# A minibinder for a bacterial nucleotidyltransferase

The binder covers a mixed surface on its target, a bacterial nucleotidyltransferase: a largely hydrophobic helix, strands bearing acidic side chains, and the neighboring loops. All structures and outcomes here are model predictions, unverified by experiment.

Target sequence: MKRQEVLHTLVQHRHELAEMKVRSLAIFGSVARDEAVASSDVDVLVEFDEQAQVGLFHLIGVKQYLENLLHCTVDLGTPDTLREPIRTQALKESIRVA

Starting binder sequence: SFFLNYVDAFVKWFKRQVKKIKELAEDEEDKKELEAIIKKKKEAMAILDKLSEKEADKIFWEIYKEIRWLRKDVEAKNQ

Computed backbone of the complex, before any changes:
Amino acid sequence: MKRQEVLHTLVQHRHELAEMKVRSLAIFGSVARDEAVASSDVDVLVEFDEQAQVGLFHLIGVKQYLENLLHCTVDLGTPDTLREPIRTQALKESIRVA
Amino acid sequence: SFFLNYVDAFVKWFKRQVKKIKELAEDEEDKKELEAIIKKKKEAMAILDKLSEKEADKIFWEIYKEIRWLRKDVEAKNQ
């Protein structure tokens, strides 16, 4: 899926993402570099509202919503779930949607 | 029922991560780490019926982080 198609779709659904307690959302990896192929995962970083106290099962719900929306496999995590050196590279190349 | 549906989704996702790591991992250290994570998941599943939803969520969150870290590390070594 092309970078601009992913970004446009996510911006269009930002209100639903906010209802799921998503404070911010960004893409990174091959989609963000506009190098993705048909089989590529969409790499997504999410931050939830500070007081939301969301867990894994809420994260899975957001992941499933995004996969249905984008018709692609989504690799969803929070910035604190990445380790170096990948964390620095992901944050540097990330493109914020909301 | 929400709880069981999410556990099923996690199990399916976990199996996909294991498959991907096995296809890409070359280091014995990474293979040993994968086996340790698989053991943790098996132990969590074995006591699932004795856990509250909050307890299960916390345990599976840690397993999610561990296998996702390993998969990302293994993928980076193969780029």

The binder's first helix lies against target Leu56 and Phe57, while its third runs from there toward target Asp75 and Arg83. Each design mutates the template, meaning the best binder so far, and is compared with it.

## The third helix and its neighbors

What do Y64M and A76E do to the starting binder?

Prediction: It becomes far less likely to bind, by the model, with no reliable placement on the target. Binder Tyr64 packs against target Leu56 and Leu59 and hydrogen-bonds to the Leu76 backbone. Methionine lacks its ring and hydroxyl, while Glu76 puts charge near target Ile86. Either could be responsible.

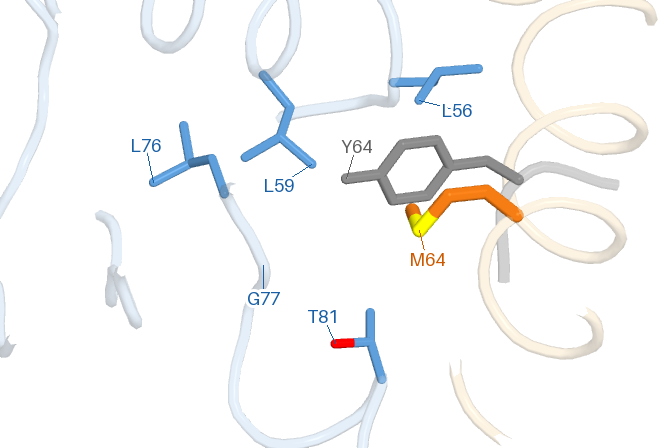
Y64M, with the old side chain in gray, the new in orange, and target residues including Leu56, Leu59 and Leu76 in blue. Throughout, dashed lines are the polar contacts of just the one model drawn; the text follows the consensus of the predictions, so the two can differ.

How does the binder fare with V7R and K72Y?

Prediction: Binding is expected to stay about the same, so the template stands. Position 7 loses its packing on target Phe57. Tyr72 replaces lysine's salt bridges to target Asp43 and Asp75 with hydrogen bonds and packs against Phe28, Leu82 and Ile86, which may compensate.

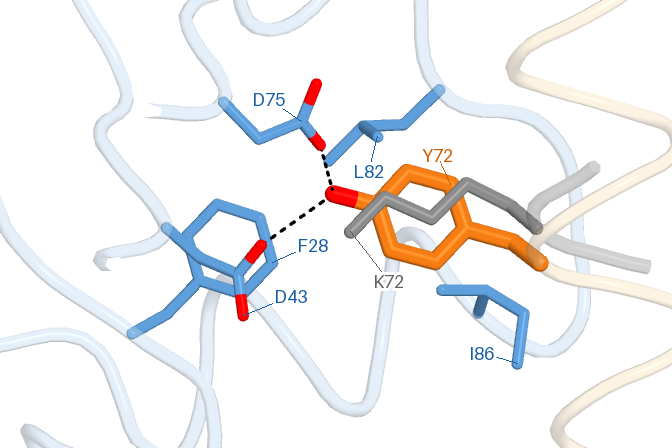
K72Y with target Phe28, Asp43, Asp75, Leu82 and Ile86.

What follows from Y6F and W69Y?

Prediction: The pair is predicted to stabilize the complex and enters the template. Phe6 keeps target Phe57 and adds Ile60, a hydrophobic setting suited to a plain ring. Tyr69 still packs along target Thr81 to Arg83, but its hydrogen bond shifts from the Thr81 backbone to that of Asp80. Either mutation may supply the gain.

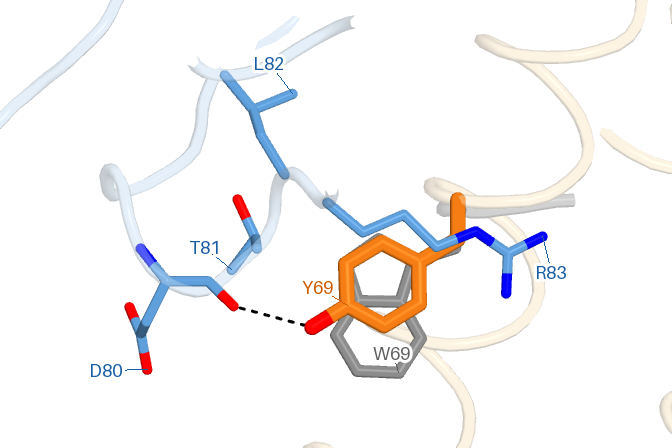
W69Y with target Asp80, Thr81, Leu82 and Arg83.

And R16L, L70Y and D73H together?

Prediction: This is expected to be a much weaker binder. Leu16 removes a like-charge approach to target Lys63, but none of the new side chains holds a steady contact. Target Arg83 loses its salt bridges to binder Asp73 and Glu33, a plausible cost.

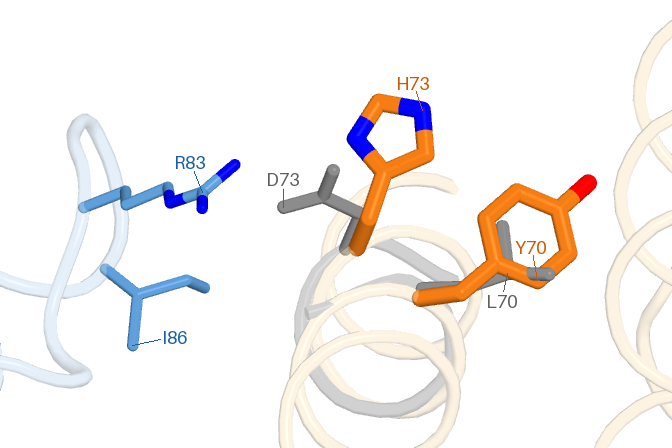
D73H and L70Y near target Arg83 and Ile86.

What about D57E with R68F?

Prediction: Binding is less likely, by the model. Glu57 preserves aspartate's hydrogen bonds to the target Leu56 and Phe57 backbone. Phe68 gives up arginine's salt bridge to target Asp75 and hydrogen bonds to Thr81, packing instead on Asp75 to Gly77, Thr81 and Leu82. That exchange may not pay in this template.

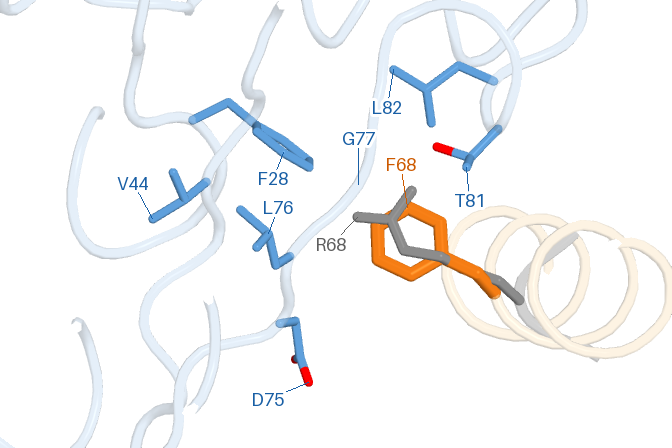
R68F with target Asp75, Leu76, Gly77, Thr81 and Leu82.

## Along the target's hydrophobic helix

Where do F6Y, E53L and K65T lead?

Prediction: They are predicted to destabilize the complex sharply. Tyr6 loses target Ile60, Leu53 gains packing on Phe57, and Thr65 still touches Thr81. Binder Tyr64 and Tyr69 both lose Thr81, suggesting a disturbed fit at that loop, though the cause is unclear.

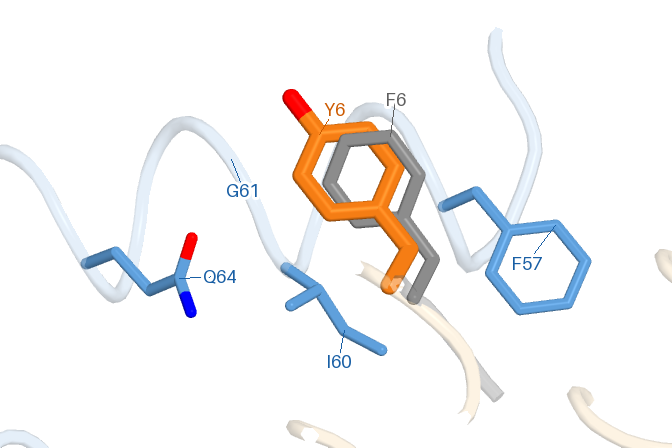
F6Y beside target Phe57 and Ile60.

What happens with F6L and Y64F?

Prediction: The model sees little difference, and neither is kept. Leu6 covers target Phe57 and Ile60 as phenylalanine does. Phe64 retains its packing but loses the hydrogen bond to target Leu76, suggesting that the ring matters more than the hydroxyl.

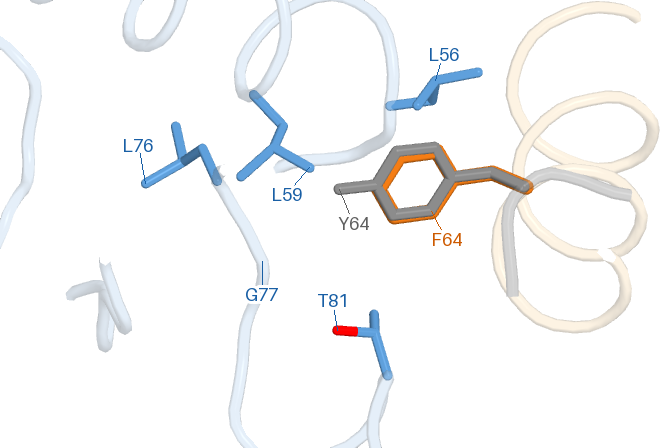
Y64F with target Leu56, Leu59, Leu76 and Thr81.

How do F6D and W61H compare?

Prediction: A weaker binder is expected. Asp6 touches target Phe57 but not Ile60, and the smaller His61 keeps Gly55 and Leu56 while losing Leu59 and Thr81. Reduced hydrophobic cover may explain the decline.

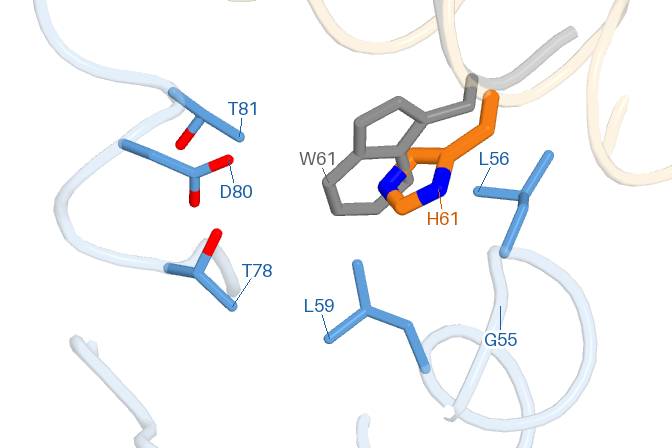
W61H with target Gly55, Leu56, Leu59 and Thr81.

What is the effect of A9Q and D73E?

Prediction: The design is much less likely to bind, by the model. Gln9 gains a hydrogen bond to target Gln64, but Glu73 fails to keep aspartate's salt bridge to Arg83 despite having the same charge. Binder Glu33 loses Arg83 too, so disruption there may outweigh the new bond.

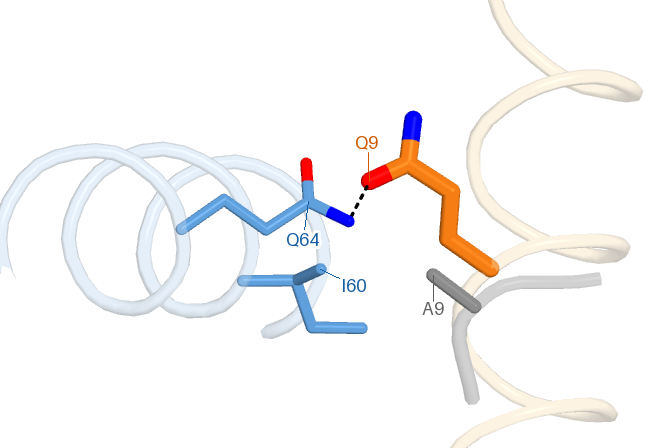
A9Q near target Ile60 and Gln64.

What if F6D, W13I and R68F come together?

Prediction: A stronger binder is expected, and it becomes the template. Asp6 again loses target Ile60, but Ile13 packs on Ile60 and Lys63, where tryptophan only grazes Lys63. Phe68 again trades polar bonds for packing, and binder Gln17 now hydrogen-bonds to target Asp75. These contacts may offset what F6D and R68F give up, although no design tests W13I alone.

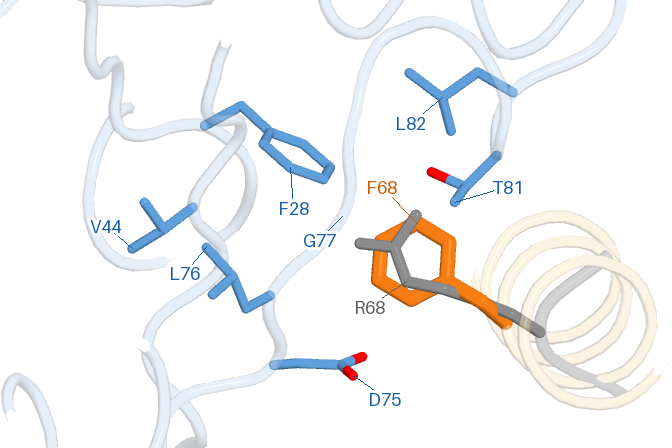
R68F against target Asp75 to Gly77, Thr81 and Leu82.

Do F2K and D6Y make a difference?

Prediction: Expected binding is essentially unchanged, and the template stays. Position 2 has no lasting target contact either way. Tyr6 regains target Ile60, which may add little with binder Ile13 already there.

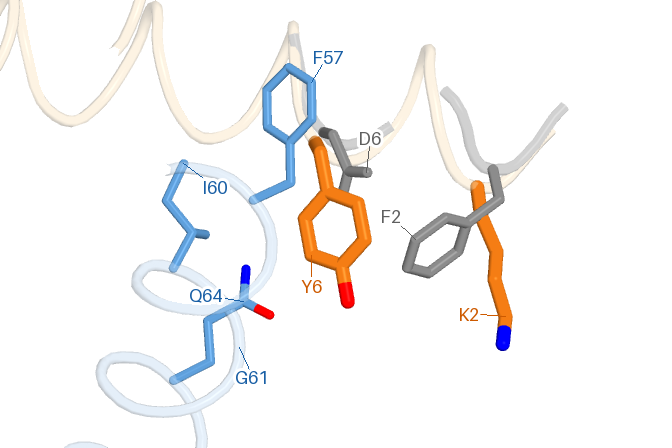
D6Y and F2K, shown with target Phe57 and Ile60.

What comes of pairing D57E with W61H?

Prediction: Together they are predicted to stabilize the complex, and both are carried forward. Glu57 keeps the hydrogen bonds to the target Leu56 and Phe57 backbone, where a carboxylate suits the exposed amides at a helix's start. His61 holds target Leu56 but loses Leu59. The contacts do not explain the gain, and each mutation appears earlier in a design predicted to be weaker, so context seems to matter.

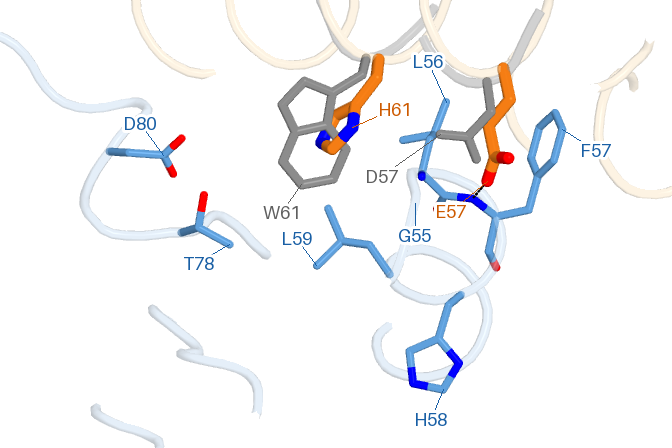
D57E and W61H beside target Gly55, Leu56, Phe57 and Leu59.

## Across the target's strands and loops

How does the template respond to E57Y and F68Q?

Prediction: Binding becomes far less likely, and the model cannot place the binder with confidence. Tyrosine removes the carboxylate that bonds to the target Leu56 and Phe57 backbone, while glutamine removes the ring lying on Asp75 to Gly77 and Leu82. Either loss might unseat the third helix.

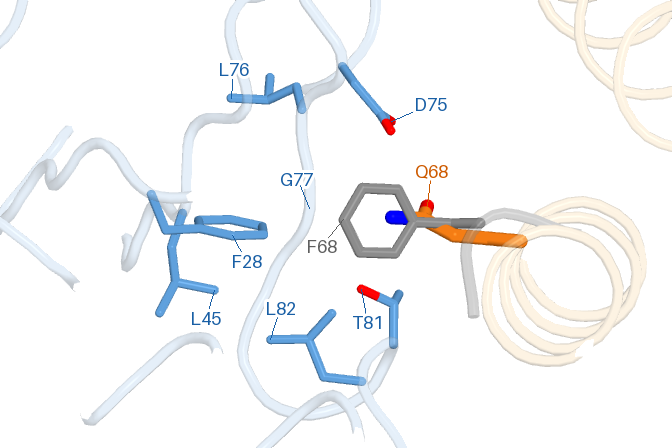
F68Q with target Asp75, Leu76, Gly77 and Leu82.

What about Y69S and D73I?

Prediction: Predicted stability holds about level, so neither is adopted. Ser69 exchanges packing on target Leu82, Arg83 and Ile86 for a hydrogen bond to the Arg83 backbone, while Ile73 packs on Ile86. Binder Asp73 has no salt bridge to target Arg83 in this template, perhaps explaining why it can now be replaced.

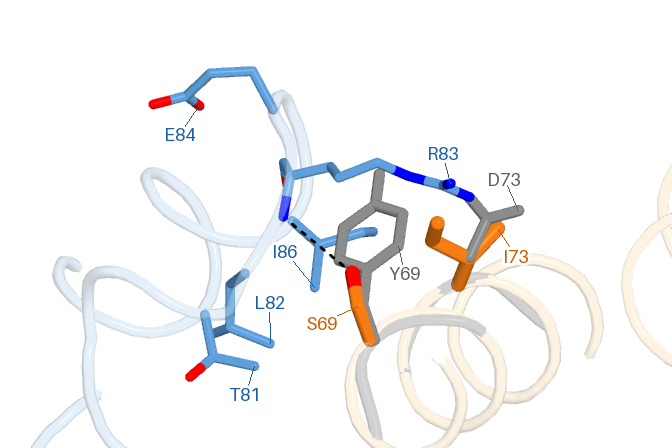
Y69S and D73I near target Leu82, Arg83 and Ile86.

What do R16Q and K72R bring?

Prediction: The model expects a far weaker binder. Gln16 loses arginine's salt bridge to target Asp41 and its packing on Thr73. Arg72 keeps target Asp75 but leaves Asp43 and Phe28 for Thr81, Leu82 and Ile86. Poorer pairing with the acidic patch is a possible cause, even though binder Lys20 picks up Asp41.

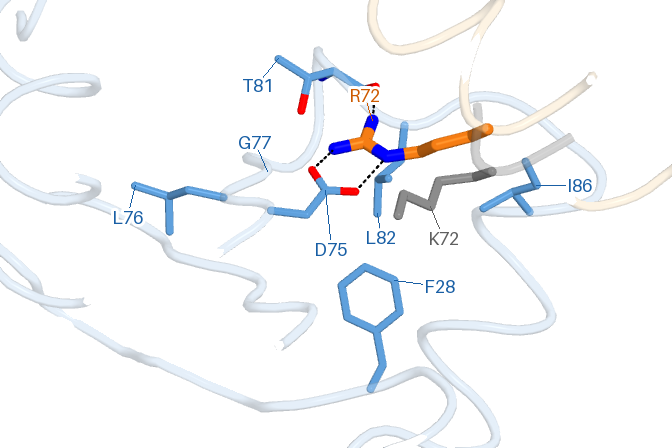
K72R with target Phe28, Asp75, Thr81, Leu82 and Ile86.

How do K65N and F68Y turn out?

Prediction: Binding is about equally likely, by the model, and the template is retained. Asn65 keeps target Thr81 without the salt bridge to Asp80. Tyr68 packs on the same residues as phenylalanine, suggesting that either ring fits.

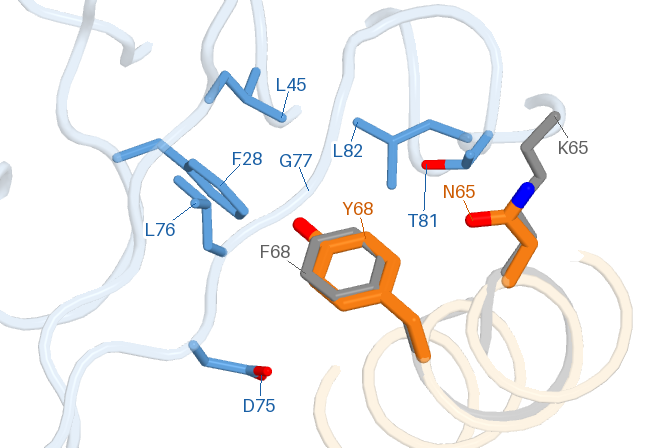
F68Y and K65N with target Asp75 to Gly77, Thr81 and Leu82.

## The interface as a whole

The best design carries Y6D, W13I, D57E, W61H, R68F and W69Y relative to the start. It is expected to be a far stronger binder, and its interface is modelled with confidence.

Final binder sequence: SFFLNDVDAFVKIFKRQVKKIKELAEDEEDKKELEAIIKKKKEAMAILDKLSEKEAEKIFHEIYKEIFYLRKDVEAKNQ

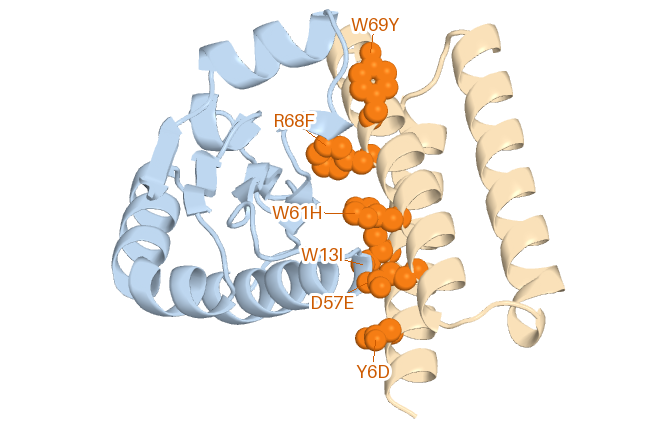
The final complex, with the target in pale blue, the binder in pale orange and side chains that differ from the start as orange spheres.

Because mutations come in groups, these preferences are inferences. The predictions favor aspartate or glutamate at binder position 57 to meet the target Leu56 and Phe57 backbone, and an aromatic ring at 64 over Leu56 and Leu59. With isoleucine at binder position 13 covering target Ile60, they also favor an aromatic at 68 against Asp75 to Gly77, and histidine at 61 alongside Glu57. Binder positions 6 and 69 are more permissive.

For the target's acidic patch, the predictions favor binder Arg16 near Asp41 and Lys72 near Asp43 and Asp75, though tyrosine at 72 is tolerated in an early template. They argue against removing the acid at 57 or the ring at 64, replacing Arg16 with a neutral residue, or altering binder Asp73 while it pairs with target Arg83.